# Reshaping a minibinder against a Dps family protein

The starting design is a 66-residue minibinder that lays two helices across a helical face of a Dps family protein from Microcella.

Target: MATVTAAPQGAKTAELTKGVAAHLTPVVIDLMALAVEGKQAHWHVRGVNFMPVHELLDALVDHAREFSDLAAERIVTLGQPLDARVATIGATTTVPAVSEGFQSTDALVAEVIAGIDATLVTLRSAIDELDEIDPVSQDLAIAITAALEKDRWFLFAHIAA

Starting design: SREEIELYARKARRLSDTMEFLALAAIQNPEEEEEIAKRFEEVERWAEKTVARLKAAIAEYLRERQ

Folding the sequences together gives this model.
Amino acid sequence: MATVTAAPQGAKTAELTKGVAAHLTPVVIDLMALAVEGKQAHWHVRGVNFMPVHELLDALVDHAREFSDLAAERIVTLGQPLDARVATIGATTTVPAVSEGFQSTDALVAEVIAGIDATLVTLRSAIDELDEIDPVSQDLAIAITAALEKDRWFLFAHIAA
Amino acid sequence: SREEIELYARKARRLSDTMEFLALAAIQNPEEEEEIAKRFEEVERWAEKTVARLKAAIAEYLRERQ
């Protein structure tokens, strides 16, 4: 009786690819929300250190958008779909909304940091879970974590005493 | 495999960079020192695991070339 064997070493199984989708999809969602909230903050920041904070927020938005695309493309390249439509993002993101309207630099930076921190929690879970599922996808989550820790550090420096 | 070696080496570099950013943040923001220390320990645990896997991958690669 012939047995059906798994694909050659390095190939992905259906179980592995579903695991990647399950753990990276929340990362995509939080990064997309972070980009939206970061851009809202970028438009409305006023006050001390306006220009560098304005620019740092836009850099964060660019990073969040780029990384959301890389994470989503990893999922779909492995053959799994994801749902990151606007309604789904709004219903499932852990990133809190920033305050509406013009806000002081300190207030908006603190709110954006809370969004980064929520995203980092989601990334920590993905890193832990992907360790046994797919080290390549884990590497992507680690790269995103490193970039967001740097962005967080730069932003926090503007509200530190 | 060579791919595994490259993967784990890259992960180790990224984790080292993350530890540097956390260390600089702790110096600059002493009020966050306790929170940063917890994040640092977490990153350190990931780095230790990555280095162990890198060593194992190098050893396996050298055996397979016999």

Binder helix 1 runs from target P135 to W153, the connecting loop covers target F156, and helix 2 meets target R124, D128 and D131. All structures and outcomes here are computed, with binding judged by scoring predicted complexes rather than by measurement. Each mutant is built on, and compared with, the best design so far, called the working design.

## 1. T18L, L24T, E31Q

In helix 1, T18 grazes target A146 and E149, and L24 rests on target W153. Loop residue E31 touches target F156.

The mutant scores above the start and becomes the working design. L18 settles against A146 and E149, T24 loses W153, and Q31 keeps F156. Leucine's extra bulk may fill a gap, though the substitutions share the credit.

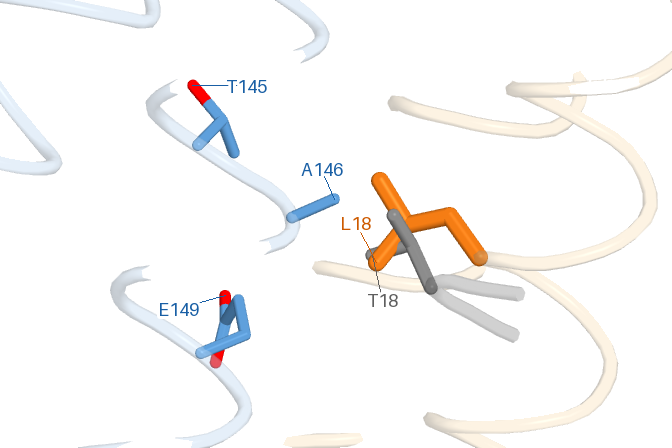
T18L beside target T145, A146 and E149, with the old side chain gray, the new one orange and target residues blue. Only one of the repeated predictions is pictured each time, with dashes for its possible hydrogen bonds; the discussion ignores those that don't recur across predictions.

## 2. F21R, R53Y

F21 lies against target E149, K150 and W153, while R53 in helix 2 forms salt bridges with target D131 and E132.

Predicted affinity is far lower, and the complex cannot be modelled reliably. Placing a positive charge near K150 or removing the salt bridges could be responsible.

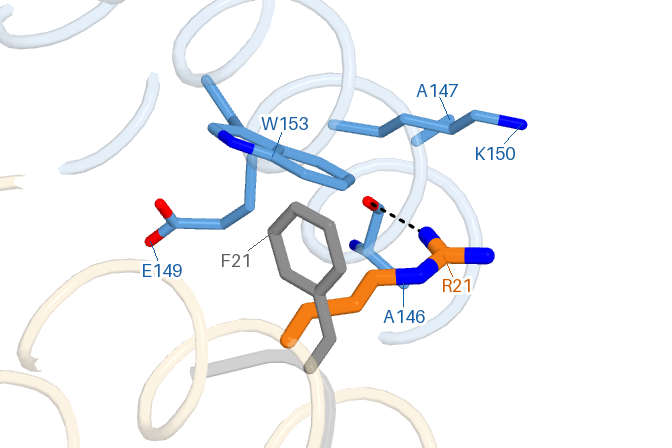
F21R with target A146, A147, E149, K150 and W153.

## 3. F21L, I36L

F21 again starts against target E149, K150 and W153. I36, in helix 2, has no lasting target contact.

Predicted affinity is higher, and both substitutions are kept. L21 holds E149 and K150 but releases W153, which binder T24 now reaches. L36 stays off the interface, and binder R39 gains a salt bridge with target D117. The smaller leucine may let the helix settle closer.

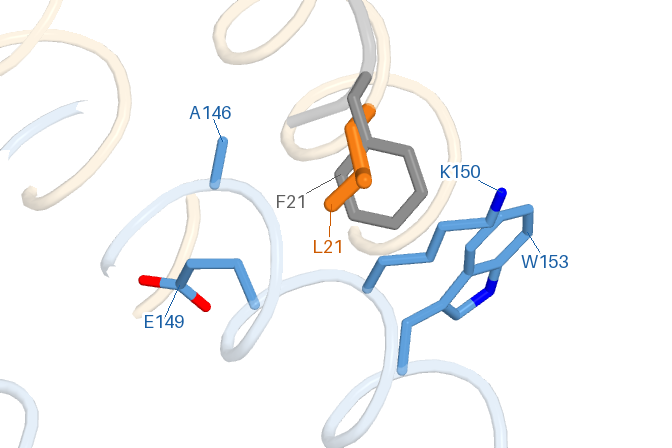
F21L with target A146, E149, K150 and W153.

## 4. L21Q, T24F

L21 touches target E149 and K150, and T24 touches target W153.

This pair scores below the working design. Q21 trades its packing for a hydrogen bond to the backbone of target A146, while F24 stays on W153. That bond probably does not repay the lost nonpolar contact.

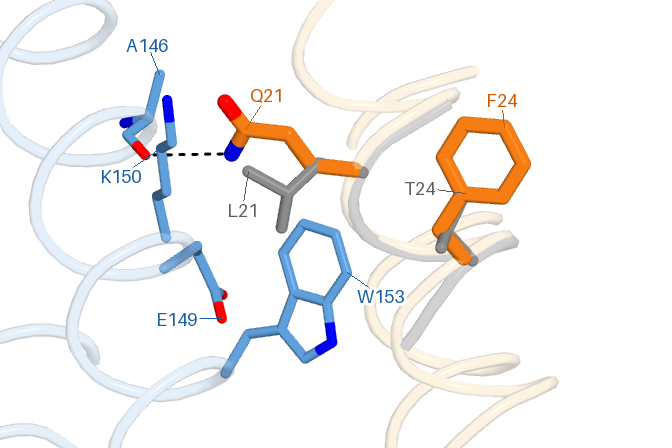
L21Q and T24F with target A146, E149, K150 and W153.

## 5. L15I, K49A

L15 in helix 1 meets target I142, and K49 in helix 2 makes a salt bridge with target D131.

The result is lower predicted affinity. I15 retains I142, but A49 only brushes D131, making the missing charge pair the likelier cause.

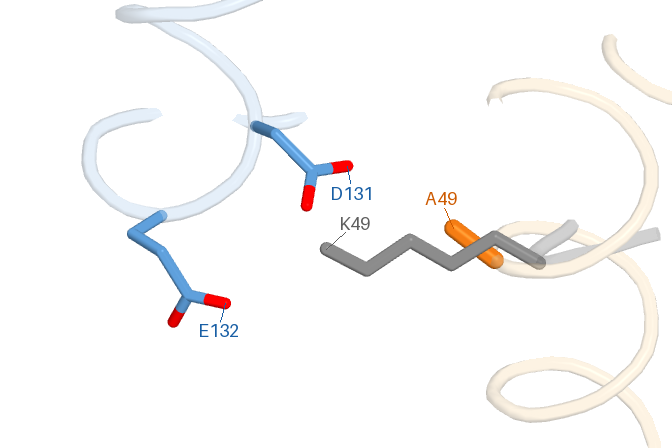
K49A with target D131 and E132.

## 6. L15Y, N29D, Q31R

L15 sits against target I142, and loop residues N29 and Q31 against target F156.

The mutant scores below the working design. All these contacts survive, and R31 adds contact with target A161 and hydrogen bonds to the backbone of target I159 and A160. The contacts leave the decline unexplained.

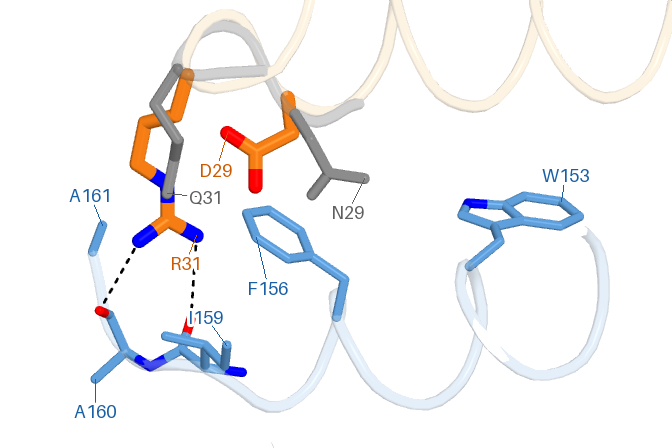
Q31R and N29D with target W153, F156, I159, A160 and A161.

## 7. Y8I, K11H, E42W

In helix 1, Y8 skims target P135, while K11 hydrogen-bonds to target Q138 and touches D139 and I142. E42 in helix 2 pairs with target R124 but lies near the like-charged D128.

Predicted affinity comes out far lower. I8 loses contact, H11 swaps Q138 for the P135 backbone, and W42 meets R124, I127 and D128. Binder L15, L22 and W46 lose target I142, E149 and R124, respectively, suggesting that the new rings disturb neighboring packing.

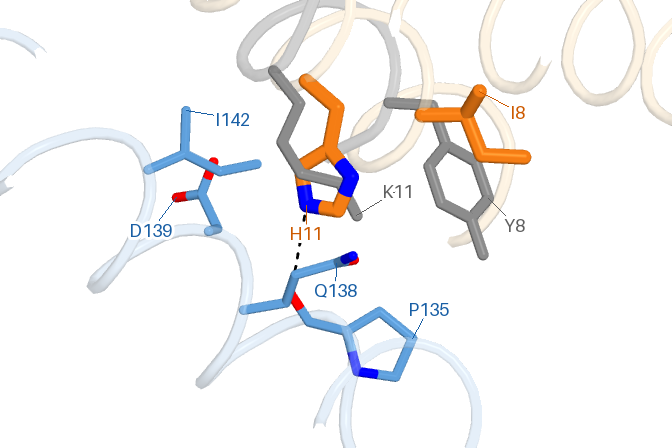
K11H and Y8I with target P135, Q138, D139 and I142.

## 8. L18Q, N29I

L18 covers target A146 and E149, and N29 touches target F156.

Together they score far below the working design, with no dependable binding geometry. Glutamine may be too polar opposite A146, or branched isoleucine may strain the loop.

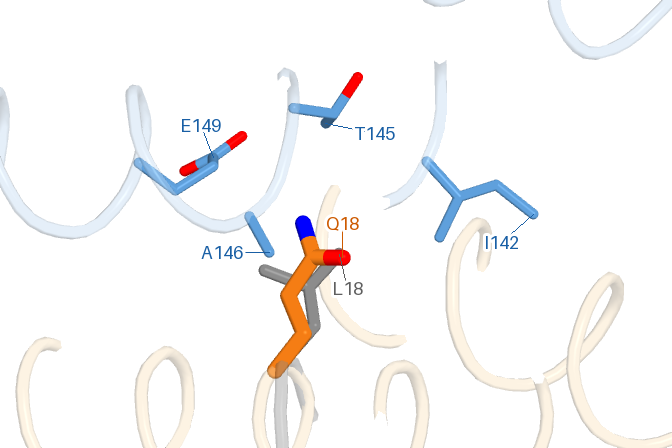
L18Q with target I142, T145, A146 and E149.

## 9. L21F, Q31E

Both substitutions restore starting residues. L21 contacts target E149 and K150, and Q31 contacts target F156.

Predicted affinity is lower. F21 regains target W153 and E31 keeps F156, but binder L22, T24 and K49 lose packing against the target. Consistent with mutant 3, phenylalanine may crowd this site, although the restored charge could also contribute.

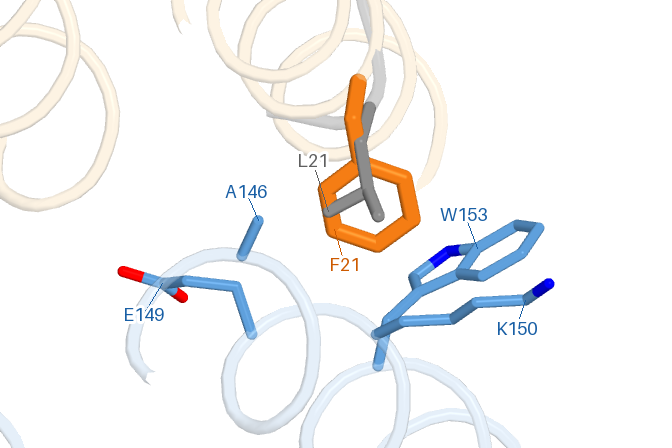
L21F with target A146, E149, K150 and W153.

## 10. T24V, Q28N, E32D

T24 and Q28 touch target W153, with Q28 also hydrogen-bonding to it. Loop residue E32 pairs with target R152 and touches F156.

This mutant scores far below the working design. V24 keeps W153, but N28 hardly reaches it and D32 loses both partners. Asparagine and aspartate preserve the chemistry but are each one carbon shorter, so reach probably matters here.

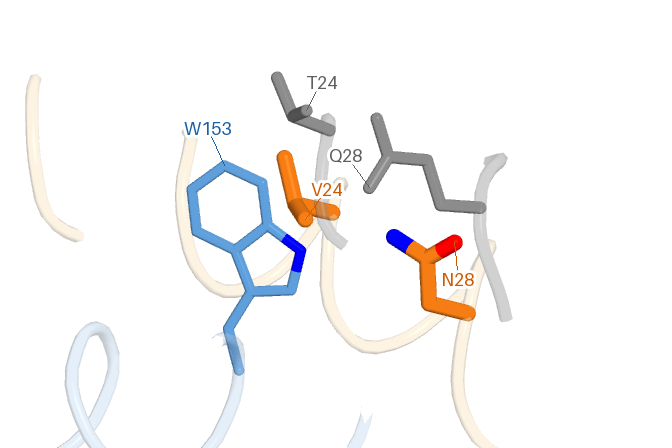
Q28N and T24V with target W153.

## 11. A25L, Q31E, E42Q

A25 rests on target W153, Q31 touches target F156, and E42 forms its salt bridge with target R124.

Far lower predicted affinity follows. L25 and E31 keep their partners, and Q42 hydrogen-bonds to target R124 and D128. Binder T24 and Q28 lose packing against W153, perhaps because the larger L25 props the helix away.

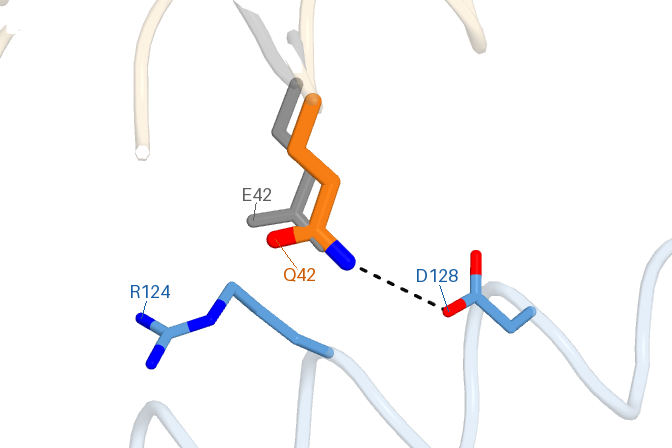
E42Q with target R124 and D128.

## 12. F40Y, E42Q

F40 in helix 2 makes no persistent target contact. E42 sits between attraction to target R124 and repulsion from D128.

The pair scores above the working design and is carried forward. Y40 remains off the interface, while Q42 gives up the salt bridge and hydrogen-bonds to D128. Relieving the repulsion plausibly helps, which points to the other substitutions as the trouble in mutant 11.

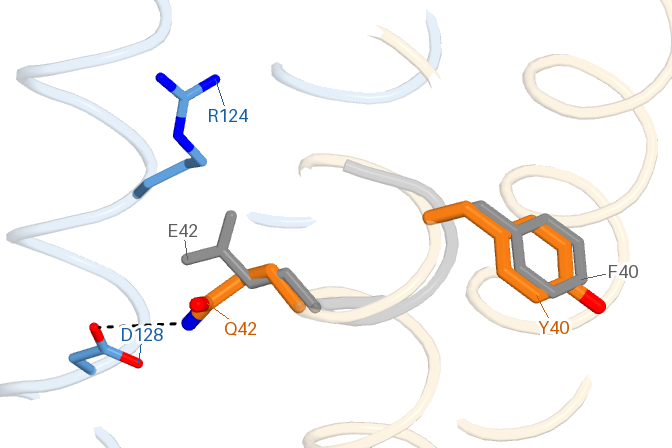
E42Q and F40Y with target R124 and D128.

## 13. L21E, A25I, K49R

L21 meets target E149 and K150, A25 meets target W153, and K49 pairs with target D131.

Predicted affinity is far lower. E21 retains only K150, I25 stays on W153, and R49 adds a salt bridge to target E132. An acid near E149 and added bulk at binder position 25 are both plausible costs.

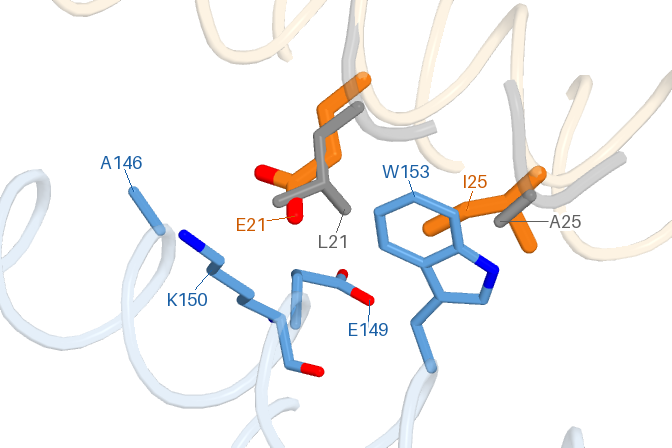
L21E and A25I with target A146, E149, K150 and W153.

## 14. K11I, V43A, R53K

K11 touches target P135, D139 and I142, hydrogen-bonding to Q138 and the P135 backbone. V43 in helix 2 has no regular target contact, and R53 pairs with target D131 and E132.

The mutant scores above the working design and replaces it. I11 lies against P135 and D139, A43 stays off the interface, and K53 concentrates on D131, with a salt bridge and a backbone hydrogen bond. Binder Y8 gains P135 and L21 gains target W153, while Q28 and Q42 lose their hydrogen bonds. Better nonpolar fit may outweigh those losses, though no substitution is tested alone.

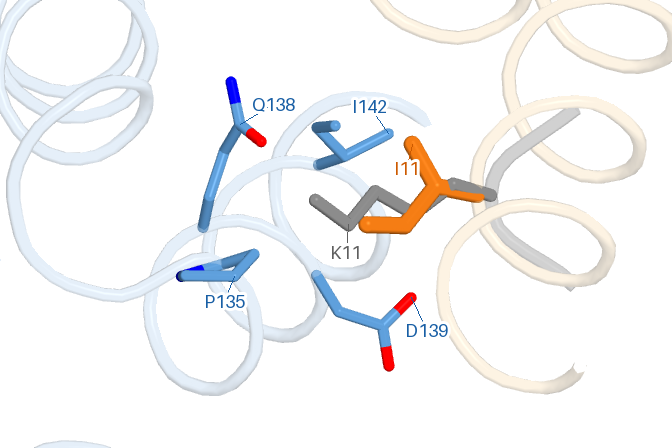
K11I with target P135, Q138, D139 and I142.

## 15. N29L, Q42M

N29 touches target F156, and Q42 now leans on target R124.

This pair scores far below the working design, and its placement on the target is uncertain. As in mutant 8, a hydrophobic residue replaces N29, hinting that asparagine supports the loop's shape, but methionine may share the blame.

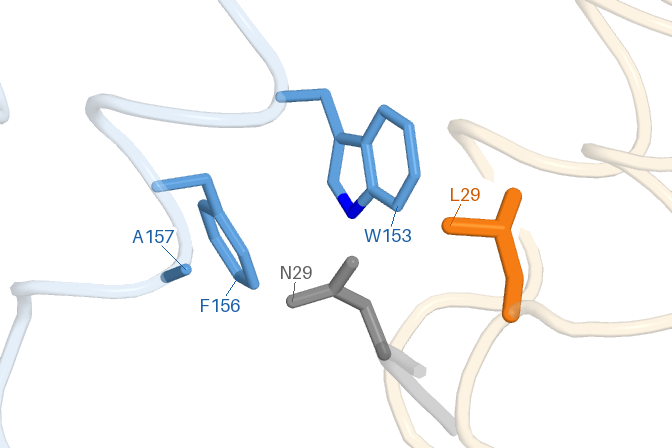
N29L with target W153, F156 and A157, the mutant overlaid on the earlier design's pose.

## 16. K38A, A47Y

Neither K38 nor A47, both in helix 2, holds any contact with the target.

Predicted affinity is essentially unchanged, and the working design stays. The new residues also remain off the interface, which probably explains the indifference.

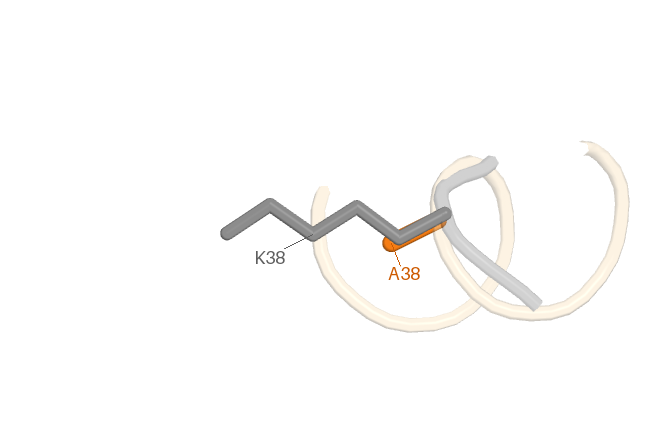
K38A, with no target residue near enough to draw.

## The final design

Mutant 14 is the best overall and scores far above the start, with a confidently predicted interface. It carries K11I, T18L, F21L, L24T, E31Q, I36L, F40Y, E42Q, V43A and R53K.

Final design: SREEIELYARIARRLSDLMELLATAAIQNPQEEEELAKRYEQAERWAEKTVAKLKAAIAEYLRERQ

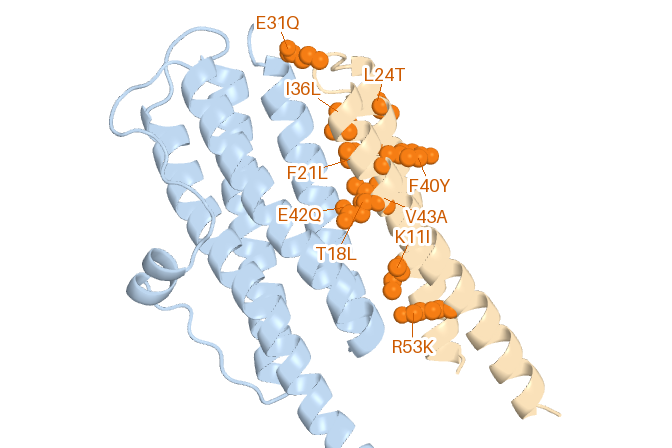
The final complex, with the target pale blue, the binder pale orange and side chains that differ from the start as orange spheres.

## What this target wants

Along helix 1, the predictions favor aliphatic side chains: binder L7 and I11 at target P135, L15 at I142, and L18 and L21 across A146, E149 and K150. Target W153 appears best served by compact T24 and A25 and the longer Q28. In the loop, binder N29, Q31 and E32 surround target F156, with E32 reaching R152.

Charged and polar residues complete the modelled interface. Binder R10 and R14 pair with target D139, R39 with D117 and E149, and K53 with D131. Binder W46 covers target R124 and I127, beside a neutral Q42.

Although substitutions were always tested in groups, the predictions argue against polar or charged residues at binder positions 18 and 21, bulk at 25, shorter side chains at 28 and 32, hydrophobic replacements for N29, and removing the positive charge at 49.